The target is an autophagy-related protein.

Target sequence: MFSSKNESRYKREKSFADRCQESAGIIRKFKSHVPVIVDKDPKCTLPDIERQKFLVPSELSIGQFIYVVRKRINLQSAEAIFLFVNKKLPPPNSTMGALYEENRDEDGFMYCLYSSDNSFGSN

Starting nanobody, numbered sequentially along the chain: QVQLQESGGGLVQAGGSLRLSCAASGSILNFLFMGWYRQAPGKQRELVAVITEHLIGYADSVKGRFTISRDNAKNTVYLQMDSLRPEDTAVYYCNAVDLANPKKQYWGQGTQVTVSS

In silico complex, binder last:
Amino acid sequence: MFSSKNESRYKREKSFADRCQESAGIIRKFKSHVPVIVDKDPKCTLPDIERQKFLVPSELSIGQFIYVVRKRINLQSAEAIFLFVNKKLPPPNSTMGALYEENRDEDGFMYCLYSSDNSFGSN
Amino acid sequence: QVQLQESGGGLVQAGGSLRLSCAASGSILNFLFMGWYRQAPGKQRELVAVITEHLIGYADSVKGRFTISRDNAKNTVYLQMDSLRPEDTAVYYCNAVDLANPKKQYWGQGTQVTVSS
Repeated sequence: MFSSKNESRYKREKSFADRCQESAGIIRKFKSHVPVIVDKDPKCTLPDIERQKFLVPSELSIGQFIYVVRKRINLQSAEAIFLFVNKKLPPPNSTMGALYEENRDEDGFMYCLYSSDNSFGSN
Repeated sequence: QVQLQESGGGLVQAGGSLRLSCAASGSILNFLFMGWYRQAPGKQRELVAVITEHLIGYADSVKGRFTISRDNAKNTVYLQMDSLRPEDTAVYYCNAVDLANPKKQYWGQGTQVTVSS
């Protein structure tokens, strides 16, 4: 009997202790930034992401951050991508800092998911 | 302003045990996480254990030997250290990251743990 594994790849690869040490270190060193982990929606066929960890300016909008993610995954098409935080699609003008305050994980990172579909979890 | 005070360090023979305490001057419910770091002479400071309201983590080098716990009523975090080895010799520091503003991070002054062979 198998169930789908929905845990972030970063959480599978790094222990809770390591993730806490990394996020706390980033926060101490970079006062104007927030630590973000980006995962791919396993249901979509967009390119995989290899380097999931982002140091993101607090004032950057999530709409602007989408372009950073497109670059990181080398997306060549005009295909739209959607960036989810806690299974919700935030307004594009939301700042990454405000999202971080409301959505950070217990390990100190904010986890985001990119997908080709704006209907997270639906069929 | 939160202050952290460690206690419980000392000299112990290999195989022995010590229990460290970290008392906070305010409510530990206001922290995102608290933890213990250690620094041996000539080494980088390393995370040993971390605790949140729901989760606990350990460095690989101490898993199975060390246990972190917290007492919210006493605003205190503990590190029970069993099966101590000479390589556990270090200054142990308590650390806390503020929940509302993680840029506020607090450190204790440290407590020496020395494990003789």

All structures and binding outcomes here are computed predictions, and none has been measured in an assay.

The first step scores Q105R against the starting nanobody, our initial template, and its predicted binding is far worse. Gln105 in CDR3 hydrogen-bonds to the backbone of target Ala24 and both packs against and hydrogen-bonds to target Arg28. The variant can't be placed reliably, but a longer, positive side chain beside Arg28 is plausibly a poor fit in both size and charge.

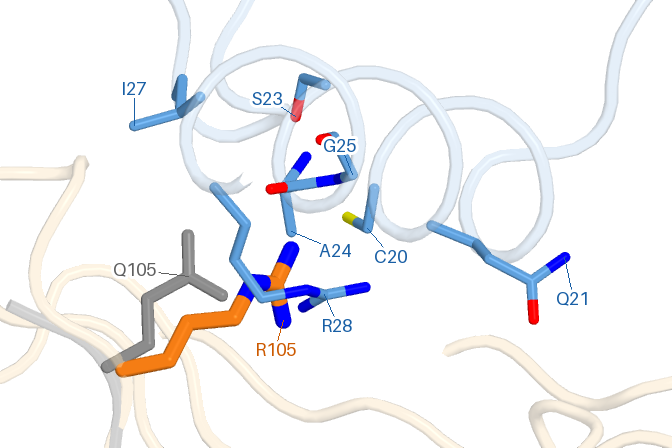
Q105R overlaid on the template's pose near target Ala24, Ile27 and Arg28, with the old side chain gray, the new one orange and target residues blue. Throughout, dashed lines are the polar contacts of just the one model drawn; only those that persist from model to model count as bonds in the text.

If Y58F is introduced in CDR2, the predicted verdict is no real change. Tyrosine and phenylalanine both just graze target Ala17, so the hydroxyl appears dispensable. The template keeps Tyr58.

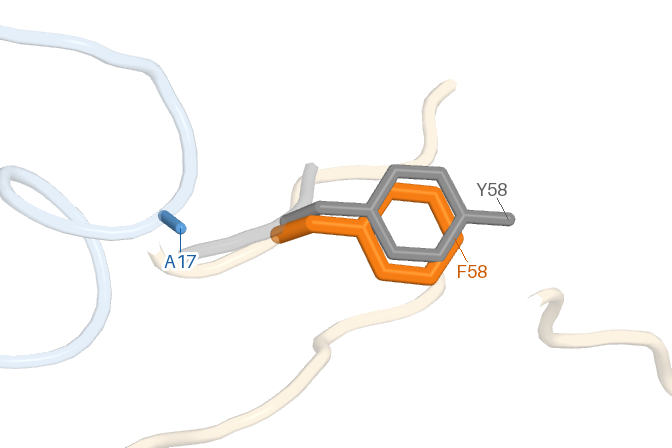
Y58F beside target Ala17.

As for L99F in CDR3, the binder ends up binding worse in the model. Either residue hydrogen-bonds to target Arg104 through its own backbone, so the contacts don't explain the loss. The ring adds bulk without finding a new partner.

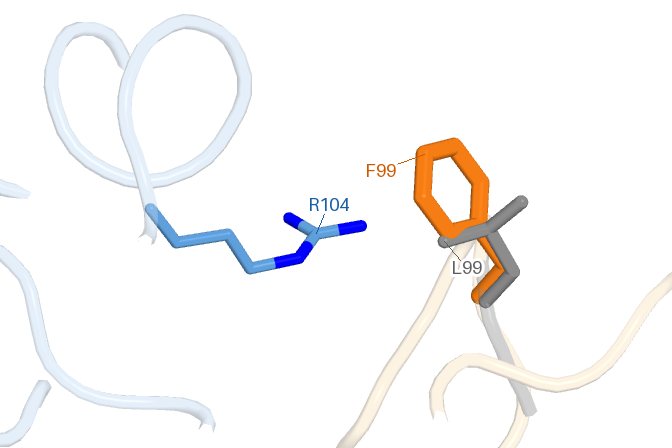
L99F beside target Arg104.

With L55P, predicted binding deteriorates sharply. Leu55 in CDR2 packs against target Phe16 and Glu106, whereas the proline variant has no dependable docking arrangement. Proline shortens the side chain's reach and constrains the backbone, either of which could upset this loop.

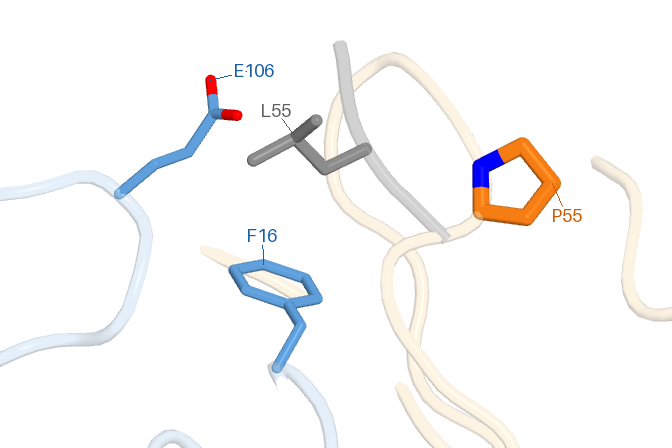
L55P overlaid on the template's pose near target Phe16 and Glu106.

For L55I, we'd expect binding to be much weaker than the template's. The model can't settle on a pose, so nothing shows what becomes of the packing on target Phe16 and Glu106. Isoleucine matches leucine in size and greasiness, which suggests that shape matters here.

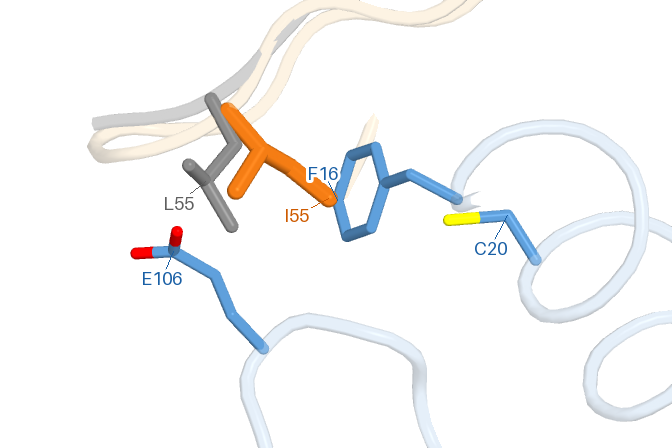
L55I overlaid on the template's pose near target Phe16, Cys20 and Glu106.

Q105N seems to hurt predicted binding badly, and leaves the binder's placement uncertain. Asparagine keeps the amide but is a carbon shorter, perhaps too short to bridge target Ala24 and Arg28. Taken with the arginine result, this points to a need for glutamine's particular reach and neutral head.

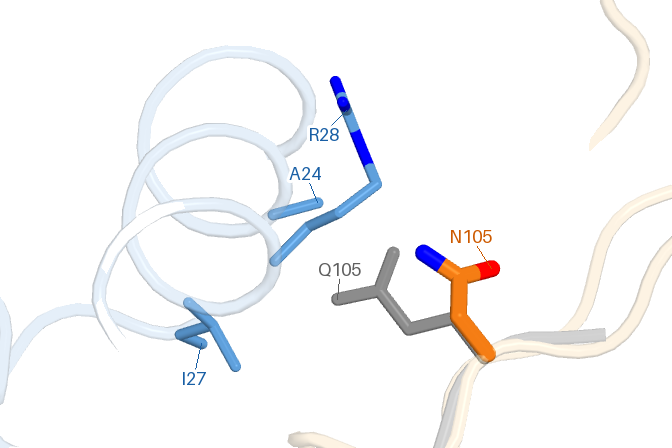
Q105N near target Ala24, Ile27 and Arg28.

Scored against the template, Y58S is predicted to bind far worse. No trustworthy complex emerges, and the original light touch on target Ala17 hardly explains that. Since phenylalanine is tolerated, the ring may be supporting the nanobody's own binding surface.

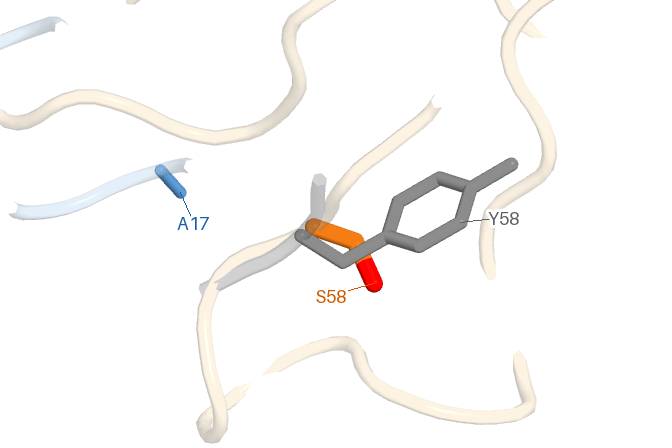
Y58S overlaid on the template's pose near target Ala17.

If V97Y goes into CDR3, the computed verdict is severe impairment. Val97 only brushes target Ala24, and the tyrosine variant has no reliable pose. A marginal contact needn't mean spare room, and the large ring probably crowds the target helix or neighboring binder residues.

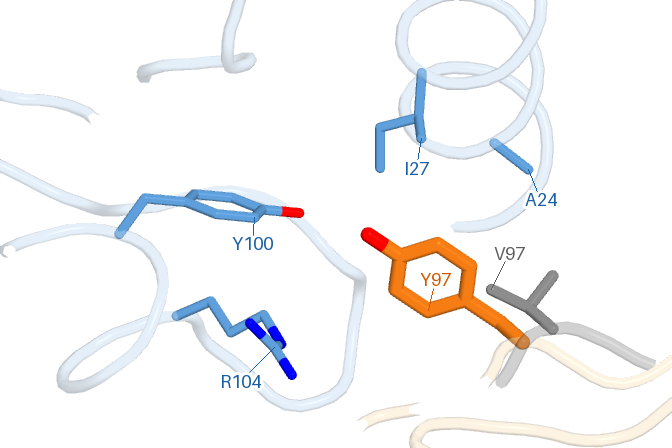
V97Y near target Ala24, Ile27, Tyr100 and Arg104.

As for T52S in CDR2, the binder ends up with better predicted binding. Like threonine, serine packs against target Phe16 and Glu106 and hydrogen-bonds to Glu106. The contacts alone don't explain the gain, though shedding a methyl may let the hydroxyl settle more comfortably. Ser52 joins the template.

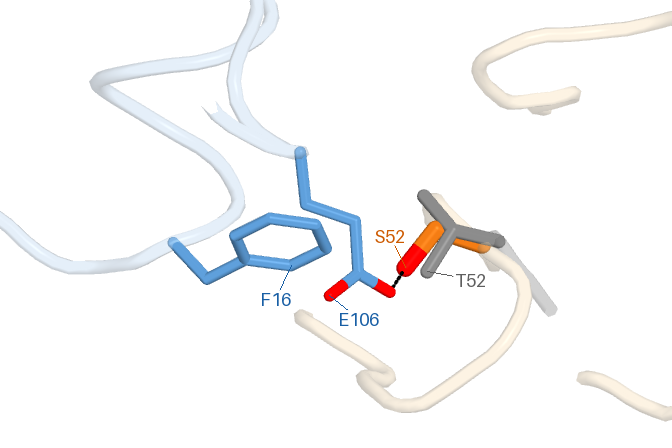
T52S beside target Phe16 and Glu106.

With F33I, modelled binding falls off steeply. Phe33 in CDR1 lies against target Cys20, Ala24 and Asp107, while the isoleucine variant can't be docked with confidence. A flat ring likely covers the small helix residues in a way that a shorter, branched side chain cannot.

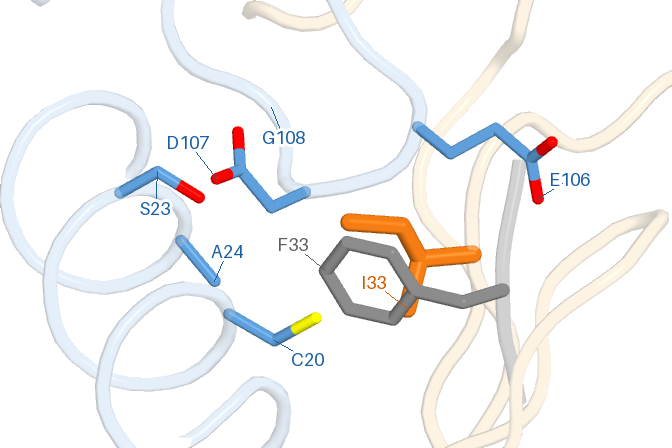
F33I near target Cys20, Ala24 and Asp107.

For L99R, we'd expect stronger binding than the template's. The backbone hydrogen bond to target Arg104 persists and the side chain gains no direct contact, so the cause is uncertain. Arginine may suit an exposed position better than leucine or phenylalanine, or be drawn toward the acidic target stretch from Asp105 to Asp107. The template now carries Ser52 and Arg99.

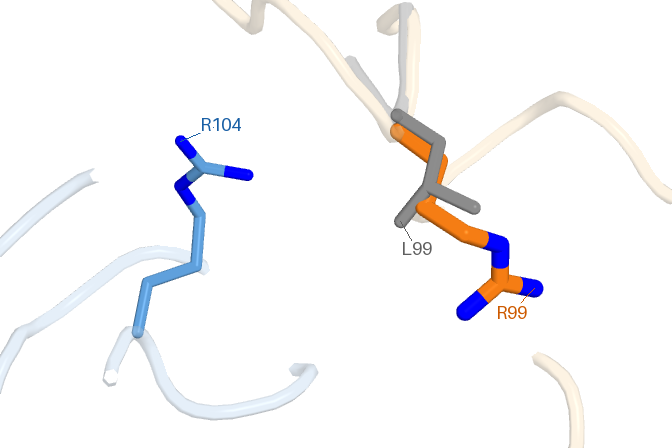
L99R beside target Arg104.

F33R looks very damaging to predicted binding. Arginine still packs on target Cys20 and adds a hydrogen bond to the Glu106 backbone, but gives up the packing on Ala24 and Asp107. CDR3 is affected too: binder Pro102 trades target Ile27 for Tyr100, and binder Gln105 loses its hydrogen bonds to Ala24 and Arg28. The phenyl ring apparently helps seat the wider interface, and a new polar contact doesn't compensate.

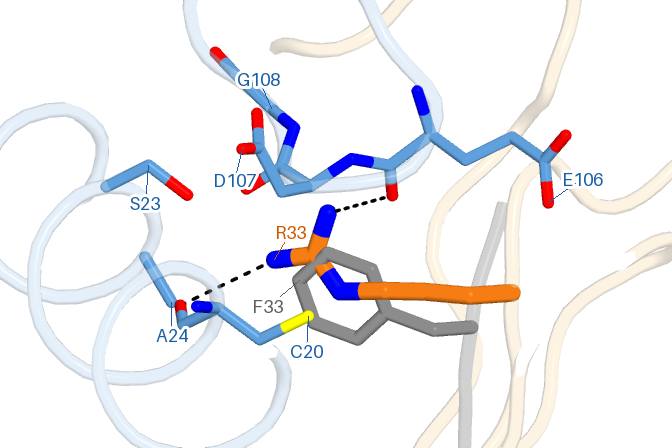
F33R near target Cys20, Ala24, Glu106 and Asp107.

Against the template, S52I is judged far worse for predicted binding, with no convincing pose. Isoleucine lacks the hydroxyl that can bond to target Glu106 and brings extra bulk next to Phe16. The order of serine, then threonine, then isoleucine suggests a tight, polar spot.

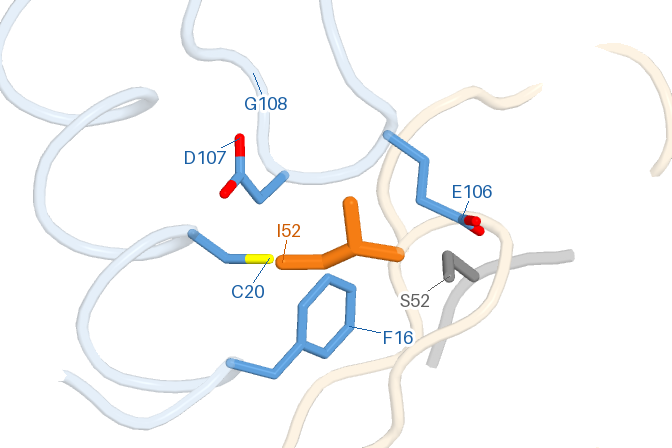
S52I overlaid on the template's pose near target Phe16 and Glu106.

If L55V is introduced, predicted binding is about unchanged. Valine keeps the packing on target Phe16 and loses that on Glu106, while the backbone of binder Glu53 gains a hydrogen bond to Glu106 that may offset it. Valine branches next to the backbone just as isoleucine does, so branching alone can't explain the L55I result. Its smaller size may help, but the template has also changed since that step. Leu55 stays.

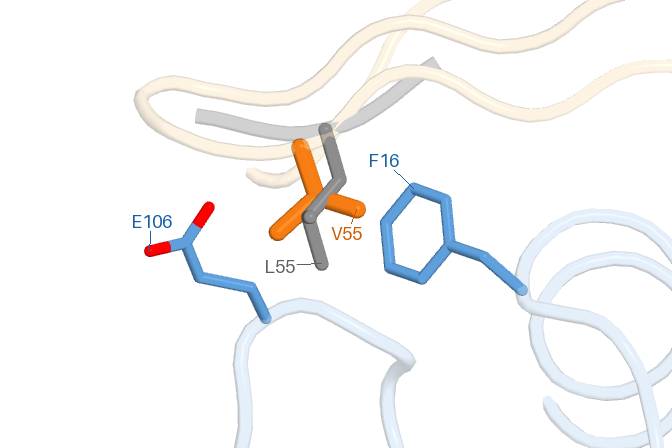
L55V beside target Phe16 and Glu106.

As for P102A in CDR3, the binder is modelled to bind about as well as before. Alanine still rests on target Arg104 but no longer reaches Ile27, and the backbone bond from binder Glu53 to target Glu106 appears again. The proline ring seems optional, though the template retains it.

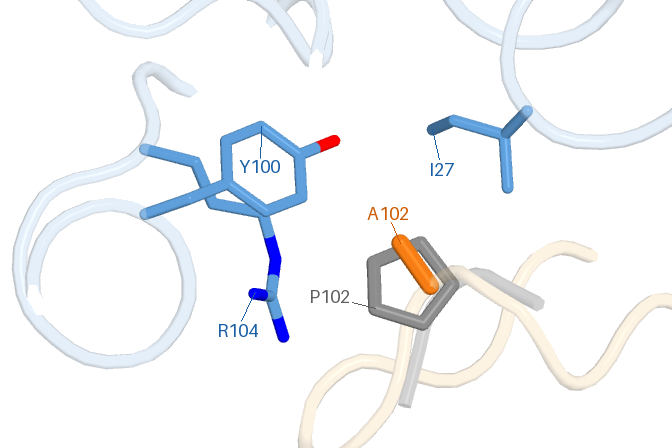
P102A near target Ile27, Tyr100 and Arg104.

With V50A in CDR2, predicted binding holds roughly steady. Alanine packs against target Phe16, Ala17 and Cys20 just as valine does, so a methyl appears sufficient on this patch. The mutation isn't carried forward.

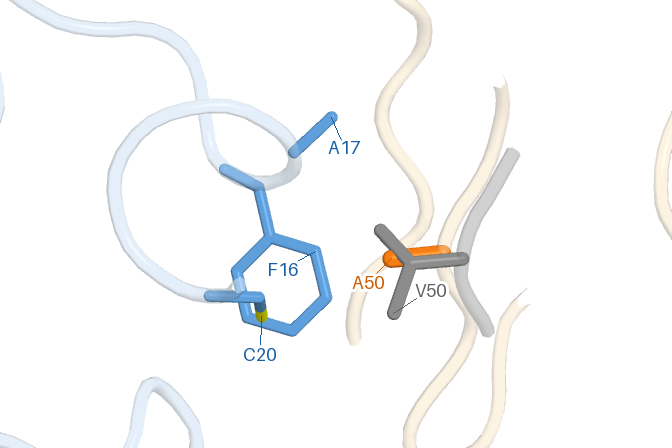
V50A beside target Phe16, Ala17 and Cys20.

The best design overall combines T52S and L99R, and is predicted to bind far better than the starting nanobody, with a confidently modelled interface.

Final sequence: QVQLQESGGGLVQAGGSLRLSCAASGSILNFLFMGWYRQAPGKQRELVAVISEHLIGYADSVKGRFTISRDNAKNTVYLQMDSLRPEDTAVYYCNAVDRANPKKQYWGQGTQVTVSS

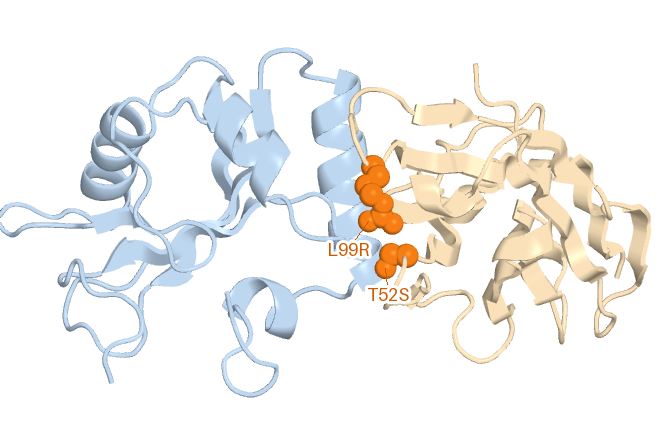
The whole final complex, with the target pale blue, the binder pale orange and the side chains that differ from the start as orange spheres.

The predictions favor a binder that covers the target helix from Phe16 to Arg28 while holding the loop around Glu106. On the helix, they favor an aromatic ring at binder position 33 over Cys20 and Ala24, glutamine at 105 bridging Ala24 and Arg28, and a small nonpolar residue at 50. Binder Leu47, Lys103 and Trp107 also contact this helix, but were never varied.

At target Glu106, the preference is for a small hydroxyl side chain at binder position 52, with serine ahead of threonine, alongside the untested Leu32 and His54. Leucine or valine at 55 serves to cover target Phe16. Position 99 bonds to target Arg104 through its backbone and does best with arginine among the residues tried. Position 58 seems to need its ring despite making little contact, while 102 accepts alanine.

The predictions argue against added bulk at 52 or 97, phenylalanine at 99, proline or isoleucine at 55, and removing the ring at 33 or 58. They also disfavor swapping Gln105 for either the shorter asparagine or the charged arginine.